# Fitting an antibody to a TusA family sulfurtransferase

How does a binder grip a surface where acidic, basic and greasy side chains sit side by side? That is the problem posed by this site on a Clostridium sulfurtransferase of the TusA family, where a charge that attracts one residue may repel its neighbor.

Target: MSYYKMNIIGRINLSDYSNIHDYMEIIGPEDEFTVMMENSNEEDIQVLCNMLQTEKFNILEKGGSENGWLFIRANKKK

Starting antibody Fv: VH: QITLKESGPTLVKPTQTLTLTCTVSGFSVKYYGVHWIRQPPGKALEWLGVIWLYDDKDYNAAFMSRLTITKDNSKNQVVLTMNNMDPVDTATYYCARLPSVDIDEAYWGQGTLVTVSS VL: DIQMTQSPSSLSASVGDRVTITCKASQDISHRLAWYQQKPGKAPKLLIYDASNRATGVPDRFSGSGYGTDFTFTISSLQPEDIATYFCQQNYEPPRTFGQGTKLEIK

This is the structural model for those sequences.
């Protein structure tokens, strides 16, 4: 089981989508993927959740903190 | 100081709906997930569910047909509603902020005992 | 759902003893495990998060270890104030689940 963590600042841009795609290609069954987001919005979080679910990831947690950090934690379906 | 406090009825009749309110001070329920957990007398804790940022919710499948969690960010309150209460639902109910990604602290309310009986 | 099986269910030890409690997960949960202390009539208090990290203000005598399915909680030198029930909780995936607890008493 490996852990992959990625950080995004602001709106999800083309480079972020490319990086997310690259992570999803290397993440194996039971591996965990966390995307940390700062200054993001609900639409970008929904797009990211949809991308993960389309690629057979389970959304395990999503949330944030008072400092504006948001996160999505997922693992790959078996 | 971070505090969570559960309030609501302590006695509920079978089939009635339980409504509990978690009032939070010291952090914003807008951003942090707030969990509901219960502990039947002498038994293990049972996780009921959580409400996250943007009102996203996860419910324990065992309860999801009769469980609703909502929040009011302006009042800094989280509300648990559980329909069709039964005597087996007698438990101490807690609201809590639990450890998560980049959150390495936990804060629990004092708990409120809810008894379900005729 | 991930089941957490805790051992022993109760334990009696003397002040100064080393106390060990184990928790086994029904599947690999990596390091996503917490240990709590609960005294009668009180809410749980977090001692250990992510299997091995002490929460703020928790004395050094409390420690945790493990990865995957098998986890250990240790009190290196038992103190009188450590009388409580201890339990593990996984936060790998919902529903979050708890061990049944270990009641610790002082001889």
């Amino acid at each position: 089981m490996s852990y992959y963590k990625m950080n995004i600042i602001g709106r999800i841009n083309l480079s972020d989508y490319s990086n997310i795609h690259d992570y999803m290609e290397i993440i194996g069954p039971e591996d965990e993927f966390t995307v940390m987001m700062e200054n993001s919005n609900e639409e970008d979080i929904q797009v990211l959740c949809n991308m993960l679910q389309t690629e057979k990831f389970n959304i395990l947690e999503k949330g944030g903190s008072e400092n504006g950090w948001l996160f999505i934690r997922a693992n790959k379906k078996k | 100081q971070i505090t969570l406090k559960e309030s609501g009825p302590t006695l509920v009749k079978p089939t009635q709906t339980l409504t509990l309110t978690c009032t939070v001070s010291g952090f914003s329920v807008k951003y942090y997930g707030v969990h509901w957990i219960r502990q039947p007398p002498g038994k293990a804790l049972e996780w009921l569910g959580v409400i996250w940022l943007y009102d996203d919710k996860d419910y324990n499948a065992a309860f999801m047909s009769r469980l609703t969690i909502t929040k009011d960010n302006s009042k800094n309150q989280v509300v648990l509603t559980m329909n069709n209460m039964d005597p087996v639902d007698t438990a101490t109910y807690y609201c809590a902020r639990l450890p998560s990604v980049d959150i390495d602290e936990a804060y629990w309310g004092q708990g409120t005992l809810v008894t379900v009986s005729s | 759902d991930i089941q957490m099986t805790q051992s022993p269910s109760s334990l009696s030890a003397s002040v100064g003893d080393r106390v060990t409690i184990t928790c086994k997960a029904s599947q690999d949960i990596s390091h996503r495990l917490a240990w709590y202390q609960q005294k009668p009539g009180k809410a749980p208090k977090l001692l250990i998060y992510d299997a091995s990290n002490r929460a703020t203000g928790v004395p050094d005598r409390f420690s945790g270890s493990g990865y995957g399915t098998d986890f250990t909680f240790t009190i290196s030198s038992l103190q009188p104030e450590d009388i409580a029930t201890y339990f593990c909780q996984q936060n790998y995936e919902p529903p979050r689940t708890f061990g049944q607890g270990t009641k610790l008493e002082i001889k």

All structures and binding changes here are computed predictions, not laboratory measurements. Numbering runs sequentially along each chain. Antibody residues are labelled heavy or light, and all others belong to the target. Each round starts from the baseline, the best design so far.

## Round 1: light Y92R

Problem: In CDR-L3, light Tyr92 touches Met1 and hydrogen-bonds to Glu30, Arg73 and Asn75. What does arginine do here?

Solution: Predicted binding barely changes. A salt bridge to Glu32 may offset the lost Asn75 bond.

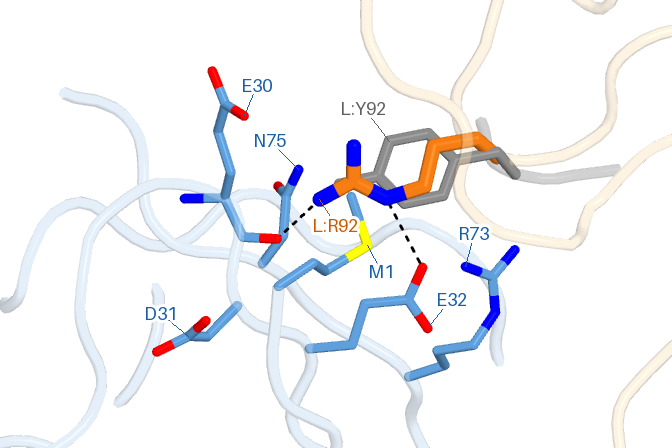
Light Y92R near Glu32 and Arg73, with the old side chain gray, the new one orange and target residues blue. Here and below, any dashes link polar atoms that lie close in one sampled model; a bond that most other predictions lack is treated as absent in the text.

## Round 2: heavy I103T

Problem: Heavy Ile103 in CDR-H3 grazes Gly64. Does a smaller, polar threonine matter?

Solution: The calculation is indifferent. Threonine finds no lasting partner, and heavy Ser100 loses its hydrogen bond to Glu61.

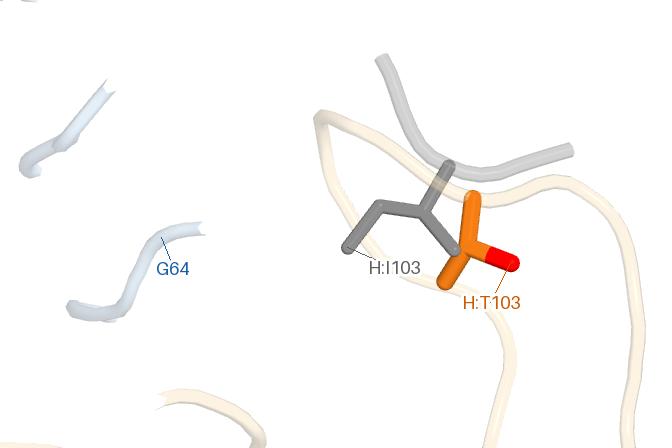
Heavy I103T with Gly64.

## Round 3: heavy S28N

Problem: Heavy Ser28 in CDR-H1 rests against Glu66 and bonds to it through its own backbone. How does asparagine compare?

Solution: The modelled interface holds level. The packing goes, but the backbone hydrogen bond, which needs no particular side chain, survives.

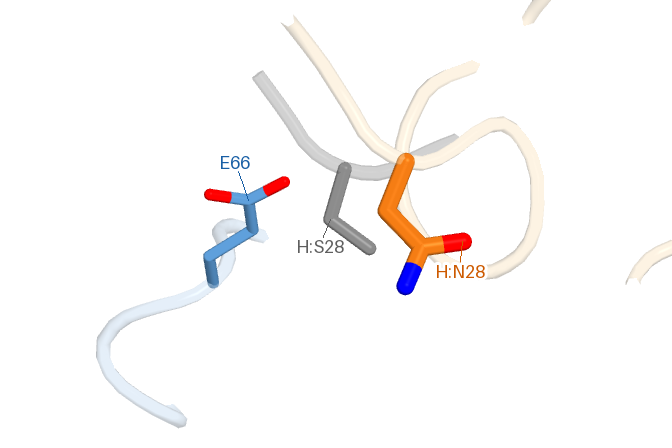
Heavy S28N with Glu66.

## Round 4: heavy S28Y and V101M

Problem: Heavy Ser28 meets Glu66, while heavy Val101 in CDR-H3 nestles against Thr34, Met36, Phe71 and Arg73. What do larger residues bring?

Solution: Predicted binding is weaker. Tyrosine touches Glu66 without the backbone bond, methionine trades Arg73 contact for a backbone bond to Glu61, and the antibody shifts. Either replacement could be responsible.

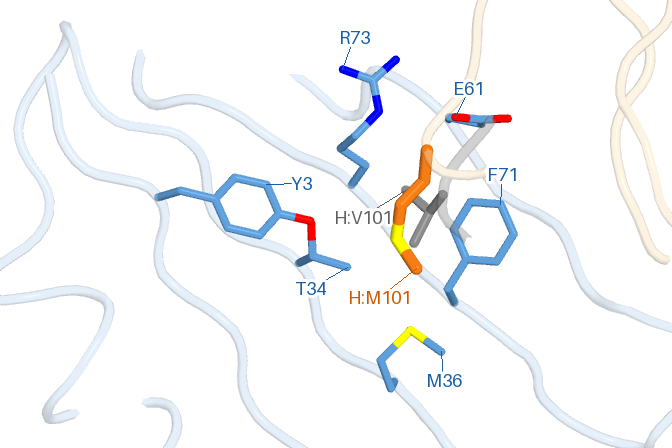
Heavy V101M with Thr34, Met36 and Phe71.

## Round 5: heavy Y54N

Problem: Heavy Tyr54 in CDR-H2 lies against Asn41, Glu42 and Ile45. What happens when an amide replaces the ring?

Solution: The design is predicted to bind more tightly and becomes the baseline. Asparagine hydrogen-bonds to Gln46, suggesting that a compact polar group suits this partly polar helix.

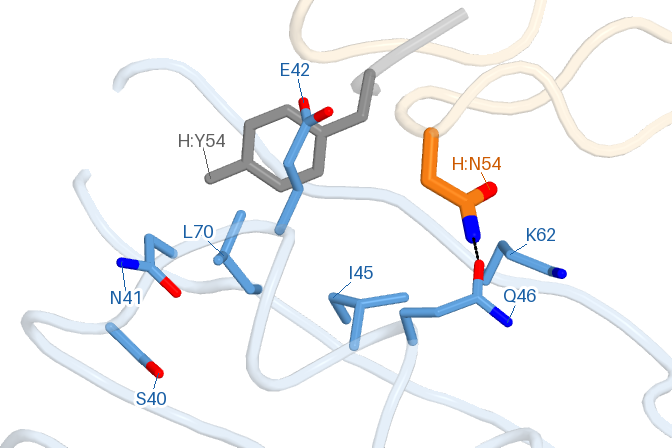
Heavy Y54N with Glu42, Ile45 and Gln46.

## Round 6: heavy W52Y

Problem: Heavy Trp52 in CDR-H2 leans on Glu61 and Lys62. How does a smaller aromatic fare?

Solution: Predicted binding is similar. Tyrosine keeps only the Lys62 contact, and tryptophan stays in the baseline.

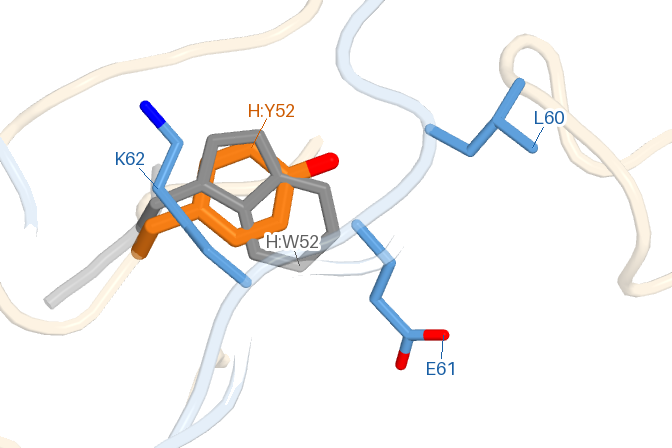
Heavy W52Y with Glu61 and Lys62.

## Round 7: heavy S28Y and L53Y

Problem: Heavy Ser28 bonds to Glu66, and heavy Leu53 in CDR-H2 touches Ile45, Lys62 and Gly63. What if both become tyrosine?

Solution: The modelled interface deteriorates sharply. Heavy Tyr28 again lacks the backbone bond. Heavy Tyr53 leaves Ile45 and reaches Glu42 and Leu70, while heavy Asn54 switches from Gln46 to Glu42. Added bulk may disturb these loops, though neither replacement is tested alone.

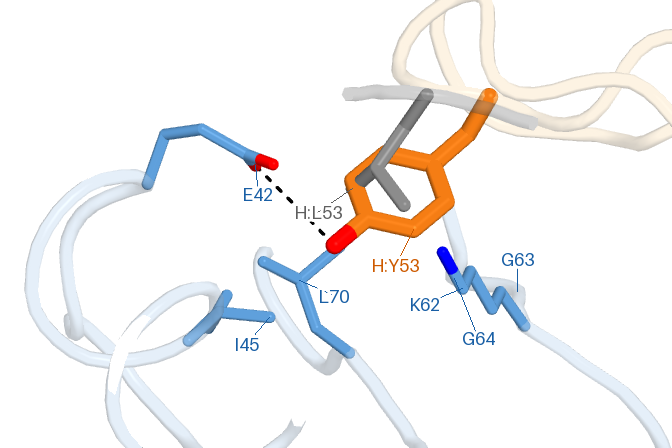
Heavy L53Y with Glu42, Ile45 and Leu70.

## Round 8: heavy S100I

Problem: Heavy Ser100 in CDR-H3 hydrogen-bonds to Glu61. How does hydrophobic isoleucine compare?

Solution: It is disfavored by the calculation. Isoleucine presses against Glu61 and Phe71, and a bulky, greasy group probably makes a poor neighbor for the carboxylate.

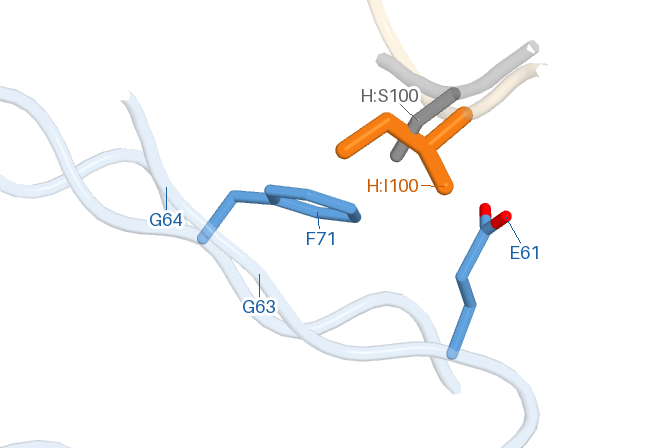
Heavy S100I with Glu61 and Phe71.

## Round 9: light N91D

Problem: The backbone of light Asn91 in CDR-L3 hydrogen-bonds to Arg73. What does a negative charge do here?

Solution: Predicted binding is far weaker. The backbone bond persists, and light Tyr92 loses contact with Leu60, which hardly explains so large an effect.

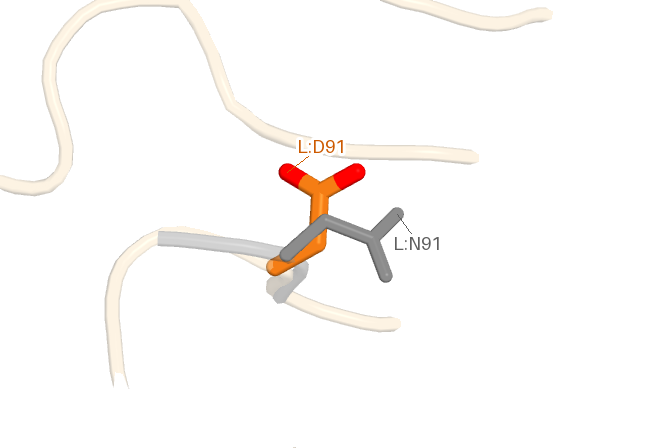
Light N91D, with no target residue close enough to draw.

## Round 10: heavy G26Y and W52Y

Problem: Heavy Gly26 in CDR-H1 has no regular target partner, while heavy Trp52 touches Glu61 and Lys62. What comes of tyrosine at both?

Solution: The calculation shows no clear preference. Heavy Tyr26 stays unengaged, and heavy Tyr52 retains both neighbors.

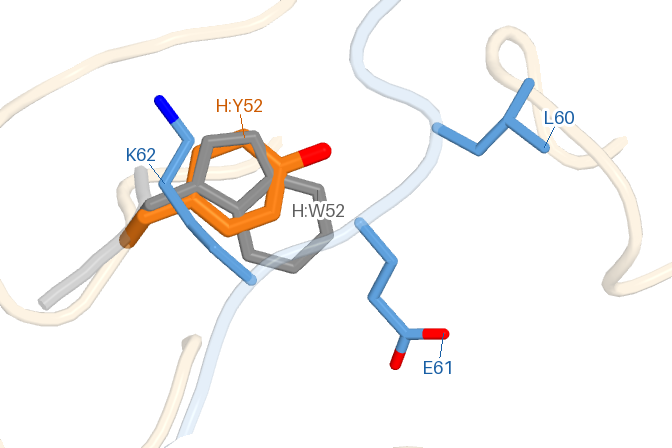
Heavy W52Y with Leu60, Glu61 and Lys62.

## Round 11: light N91Y

Problem: Light Asn91 reaches Arg73 through its backbone. How does an aromatic side chain fare?

Solution: The replacement is computed to be unfavorable, although that bond remains and light Glu93 gains a salt bridge to Lys77. Together with round 9, this hints that asparagine helps shape its own loop.

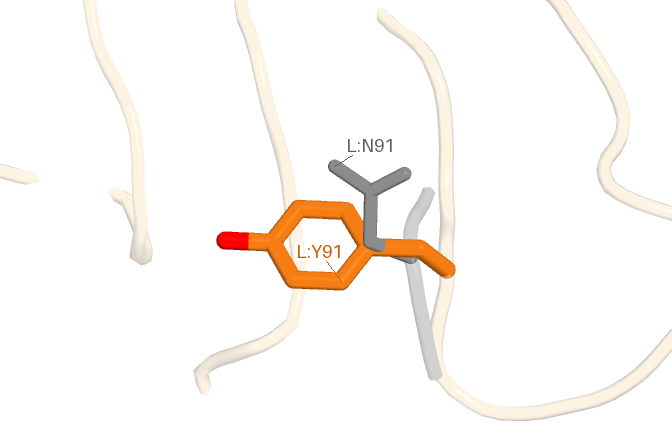
Light N91Y, with no target residue within drawing range.

## Round 12: heavy G33S and I103T

Problem: Heavy Gly33 in CDR-H1 makes no lasting target contact, and heavy Ile103 only brushes Gly64. What do serine and threonine do together?

Solution: The modelled interface improves, and both enter the baseline. Neither engages the target steadily, but heavy Asn54 gains a hydrogen bond to Lys62, and Glu61 bonds to the heavy Val101 backbone instead of heavy Ser100. The effect looks indirect. Heavy I103T was neutral on an earlier baseline, so serine or the combination may matter.

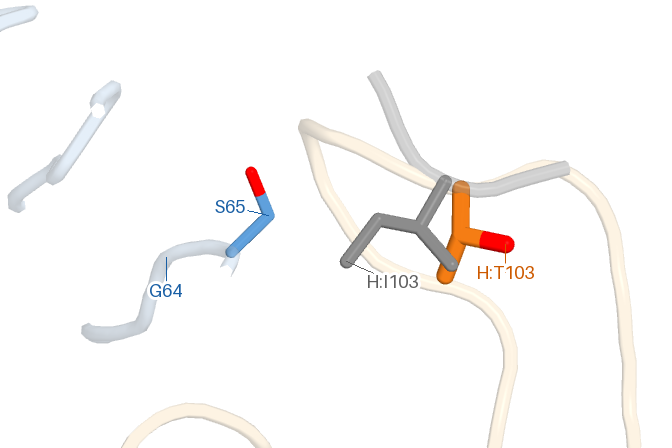
Heavy I103T with Gly64 and Ser65.

## Round 13: heavy E105K

Problem: Heavy Glu105 in CDR-H3 has no consistent target contact. What does reversing its charge do?

Solution: Predicted binding is stronger, and lysine joins the baseline. It forms a salt bridge with Glu66, while heavy Tyr32 and heavy Asp102 bond to the backbones of Ser65 and Glu66, respectively. Charge pairing plausibly helps secure this target loop.

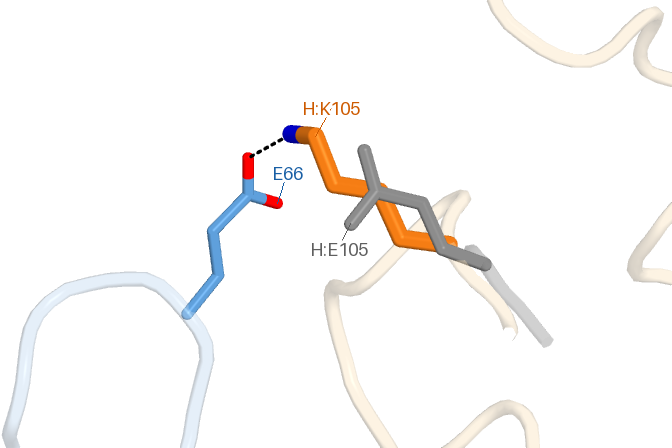
Heavy E105K with Glu66.

## Round 14: heavy N54F and S100N

Problem: Heavy Asn54 touches Glu42 and bonds to Gln46 and Lys62, while heavy Ser100 again bonds to Glu61. How do phenylalanine and asparagine compare?

Solution: The pair is predicted to bind more weakly. Heavy Phe54 covers Glu42, Ile45 and Gln46 without hydrogen bonds, and heavy Asn100 turns to Phe71 and the Gly64 backbone. Losing the original polar partners at either position may be the cost.

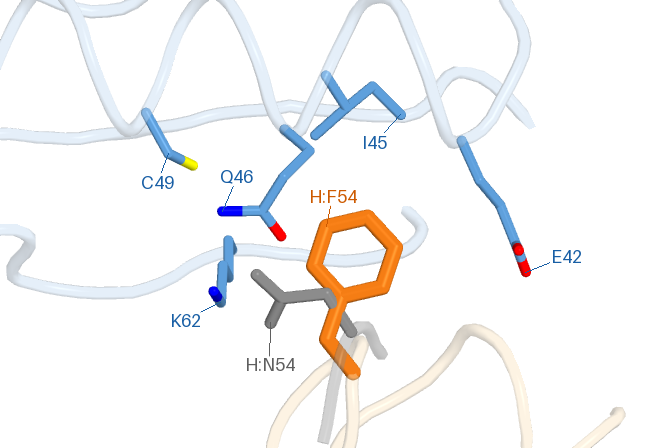
Heavy N54F with Glu42, Ile45 and Gln46.

## Round 15: heavy V101I and K105R

Problem: Heavy Val101 sits on Met36 and Phe71, and heavy Lys105 pairs with Glu66. Do conservative replacements register?

Solution: Predicted binding hardly moves. Isoleucine keeps the hydrophobic contacts, but arginine drops the salt bridge. The contacts do not explain why the pair breaks even.

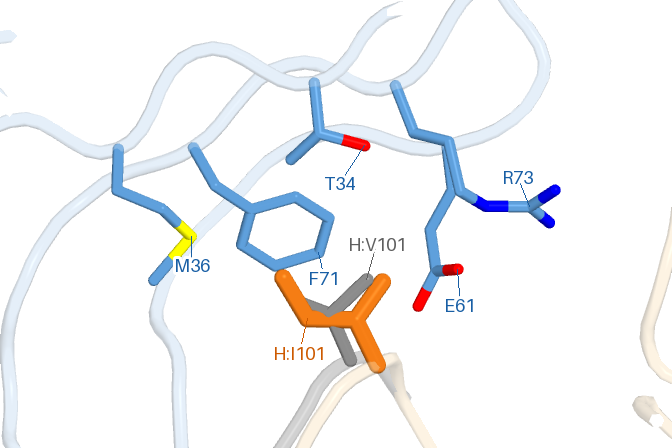
Heavy V101I with Met36 and Phe71.

## Round 16: heavy W52E and S100K

Problem: Heavy Trp52 lies on Glu61 and Lys62, and heavy Ser100 bonds to Glu61. What if both carry charges?

Solution: The pair is strongly disfavored by the calculation. Heavy Glu52 forms a salt bridge with Lys62, but heavy Lys100 settles on Phe71, and neither contacts Glu61. Lost aromatic packing and the cost of stripping water from charges may both contribute.

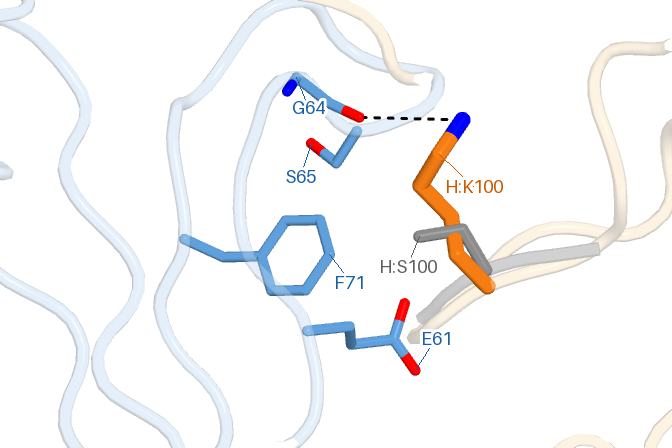
Heavy S100K with Glu61 and Phe71.

## Round 17: light H31A and R96S

Problem: Light His31 in CDR-L1 touches Tyr3. Light Arg96 in CDR-L3 forms a salt bridge with Glu61 but sits near the positive Arg73. What does shortening both do?

Solution: The modelled interface deteriorates. Neither new residue holds the target, so the lost contacts apparently outweigh any relief from repulsion.

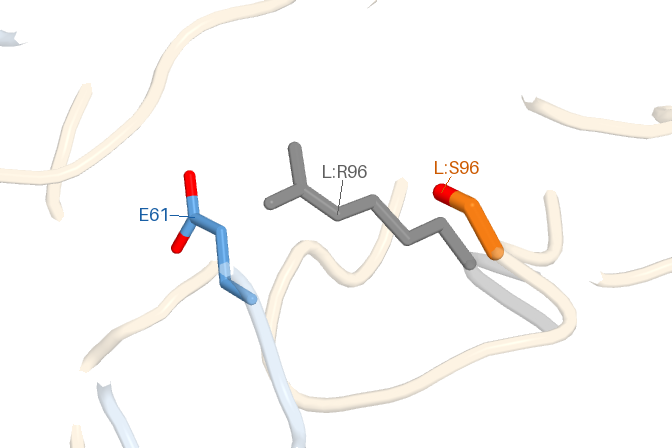
Light R96S with Glu61.

## Round 18: light Y92N

Problem: Light Tyr92 now touches Met1 and Leu60 and bonds to Arg73 and Asn75. How does asparagine fare?

Solution: Predicted binding is about the same, so tyrosine stays. Only the backbone bond to Arg73 survives here, while light Gln27 gains a hydrogen bond to Lys77.

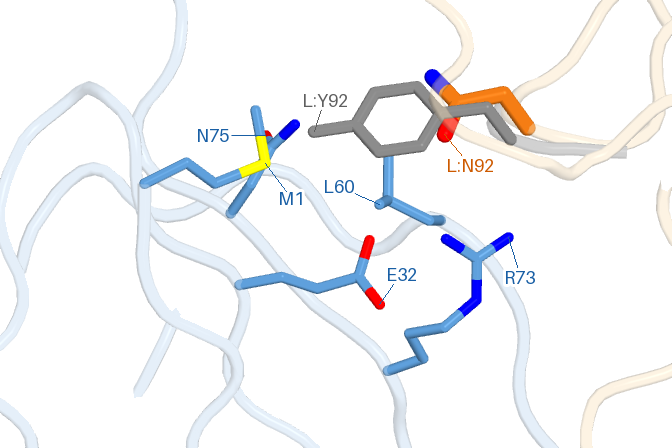
Light Y92N with Met1, Leu60, Arg73 and Asn75.

## The resulting design: heavy G33S, Y54N, I103T and E105K

The best design is the baseline from round 13, predicted to bind far more tightly than the start, with a confidently modelled interface.

Final sequence: VH: QITLKESGPTLVKPTQTLTLTCTVSGFSVKYYSVHWIRQPPGKALEWLGVIWLNDDKDYNAAFMSRLTITKDNSKNQVVLTMNNMDPVDTATYYCARLPSVDTDKAYWGQGTLVTVSS VL: DIQMTQSPSSLSASVGDRVTITCKASQDISHRLAWYQQKPGKAPKLLIYDASNRATGVPDRFSGSGYGTDFTFTISSLQPEDIATYFCQQNYEPPRTFGQGTKLEIK

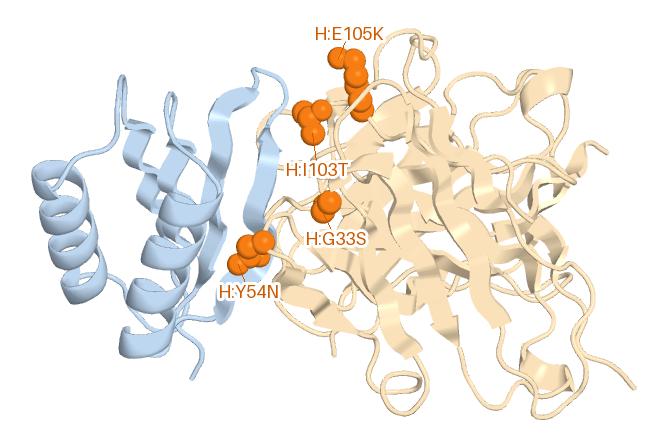
The final complex, with the target pale blue, the binder pale orange and side chains that differ from the start as orange spheres.

## What this target wants

The predictions favor a compact hydrogen-bonding residue at heavy 54, facing Gln46 and Lys62, and lysine over glutamate at heavy 105, near Glu66. Heavy Ser33 and heavy Thr103 are favored together, probably indirectly.

Packing comes from an aromatic at heavy 52, leucine at heavy 53, and valine or isoleucine at heavy 101, over Met36 and Phe71. Around Glu61, the favored designs keep a small serine at heavy 100 and arginine at light 96. Light 91 prefers asparagine, whereas light 92 tolerates varied side chains that preserve its backbone bond.

The calculations argue against isoleucine at heavy 100, and against tyrosine or especially aspartate at light 91. On the evidence of paired replacements only, they also discourage tyrosines at heavy 28 and 53, charges at heavy 52 and 100, and trimming light 31 and 96.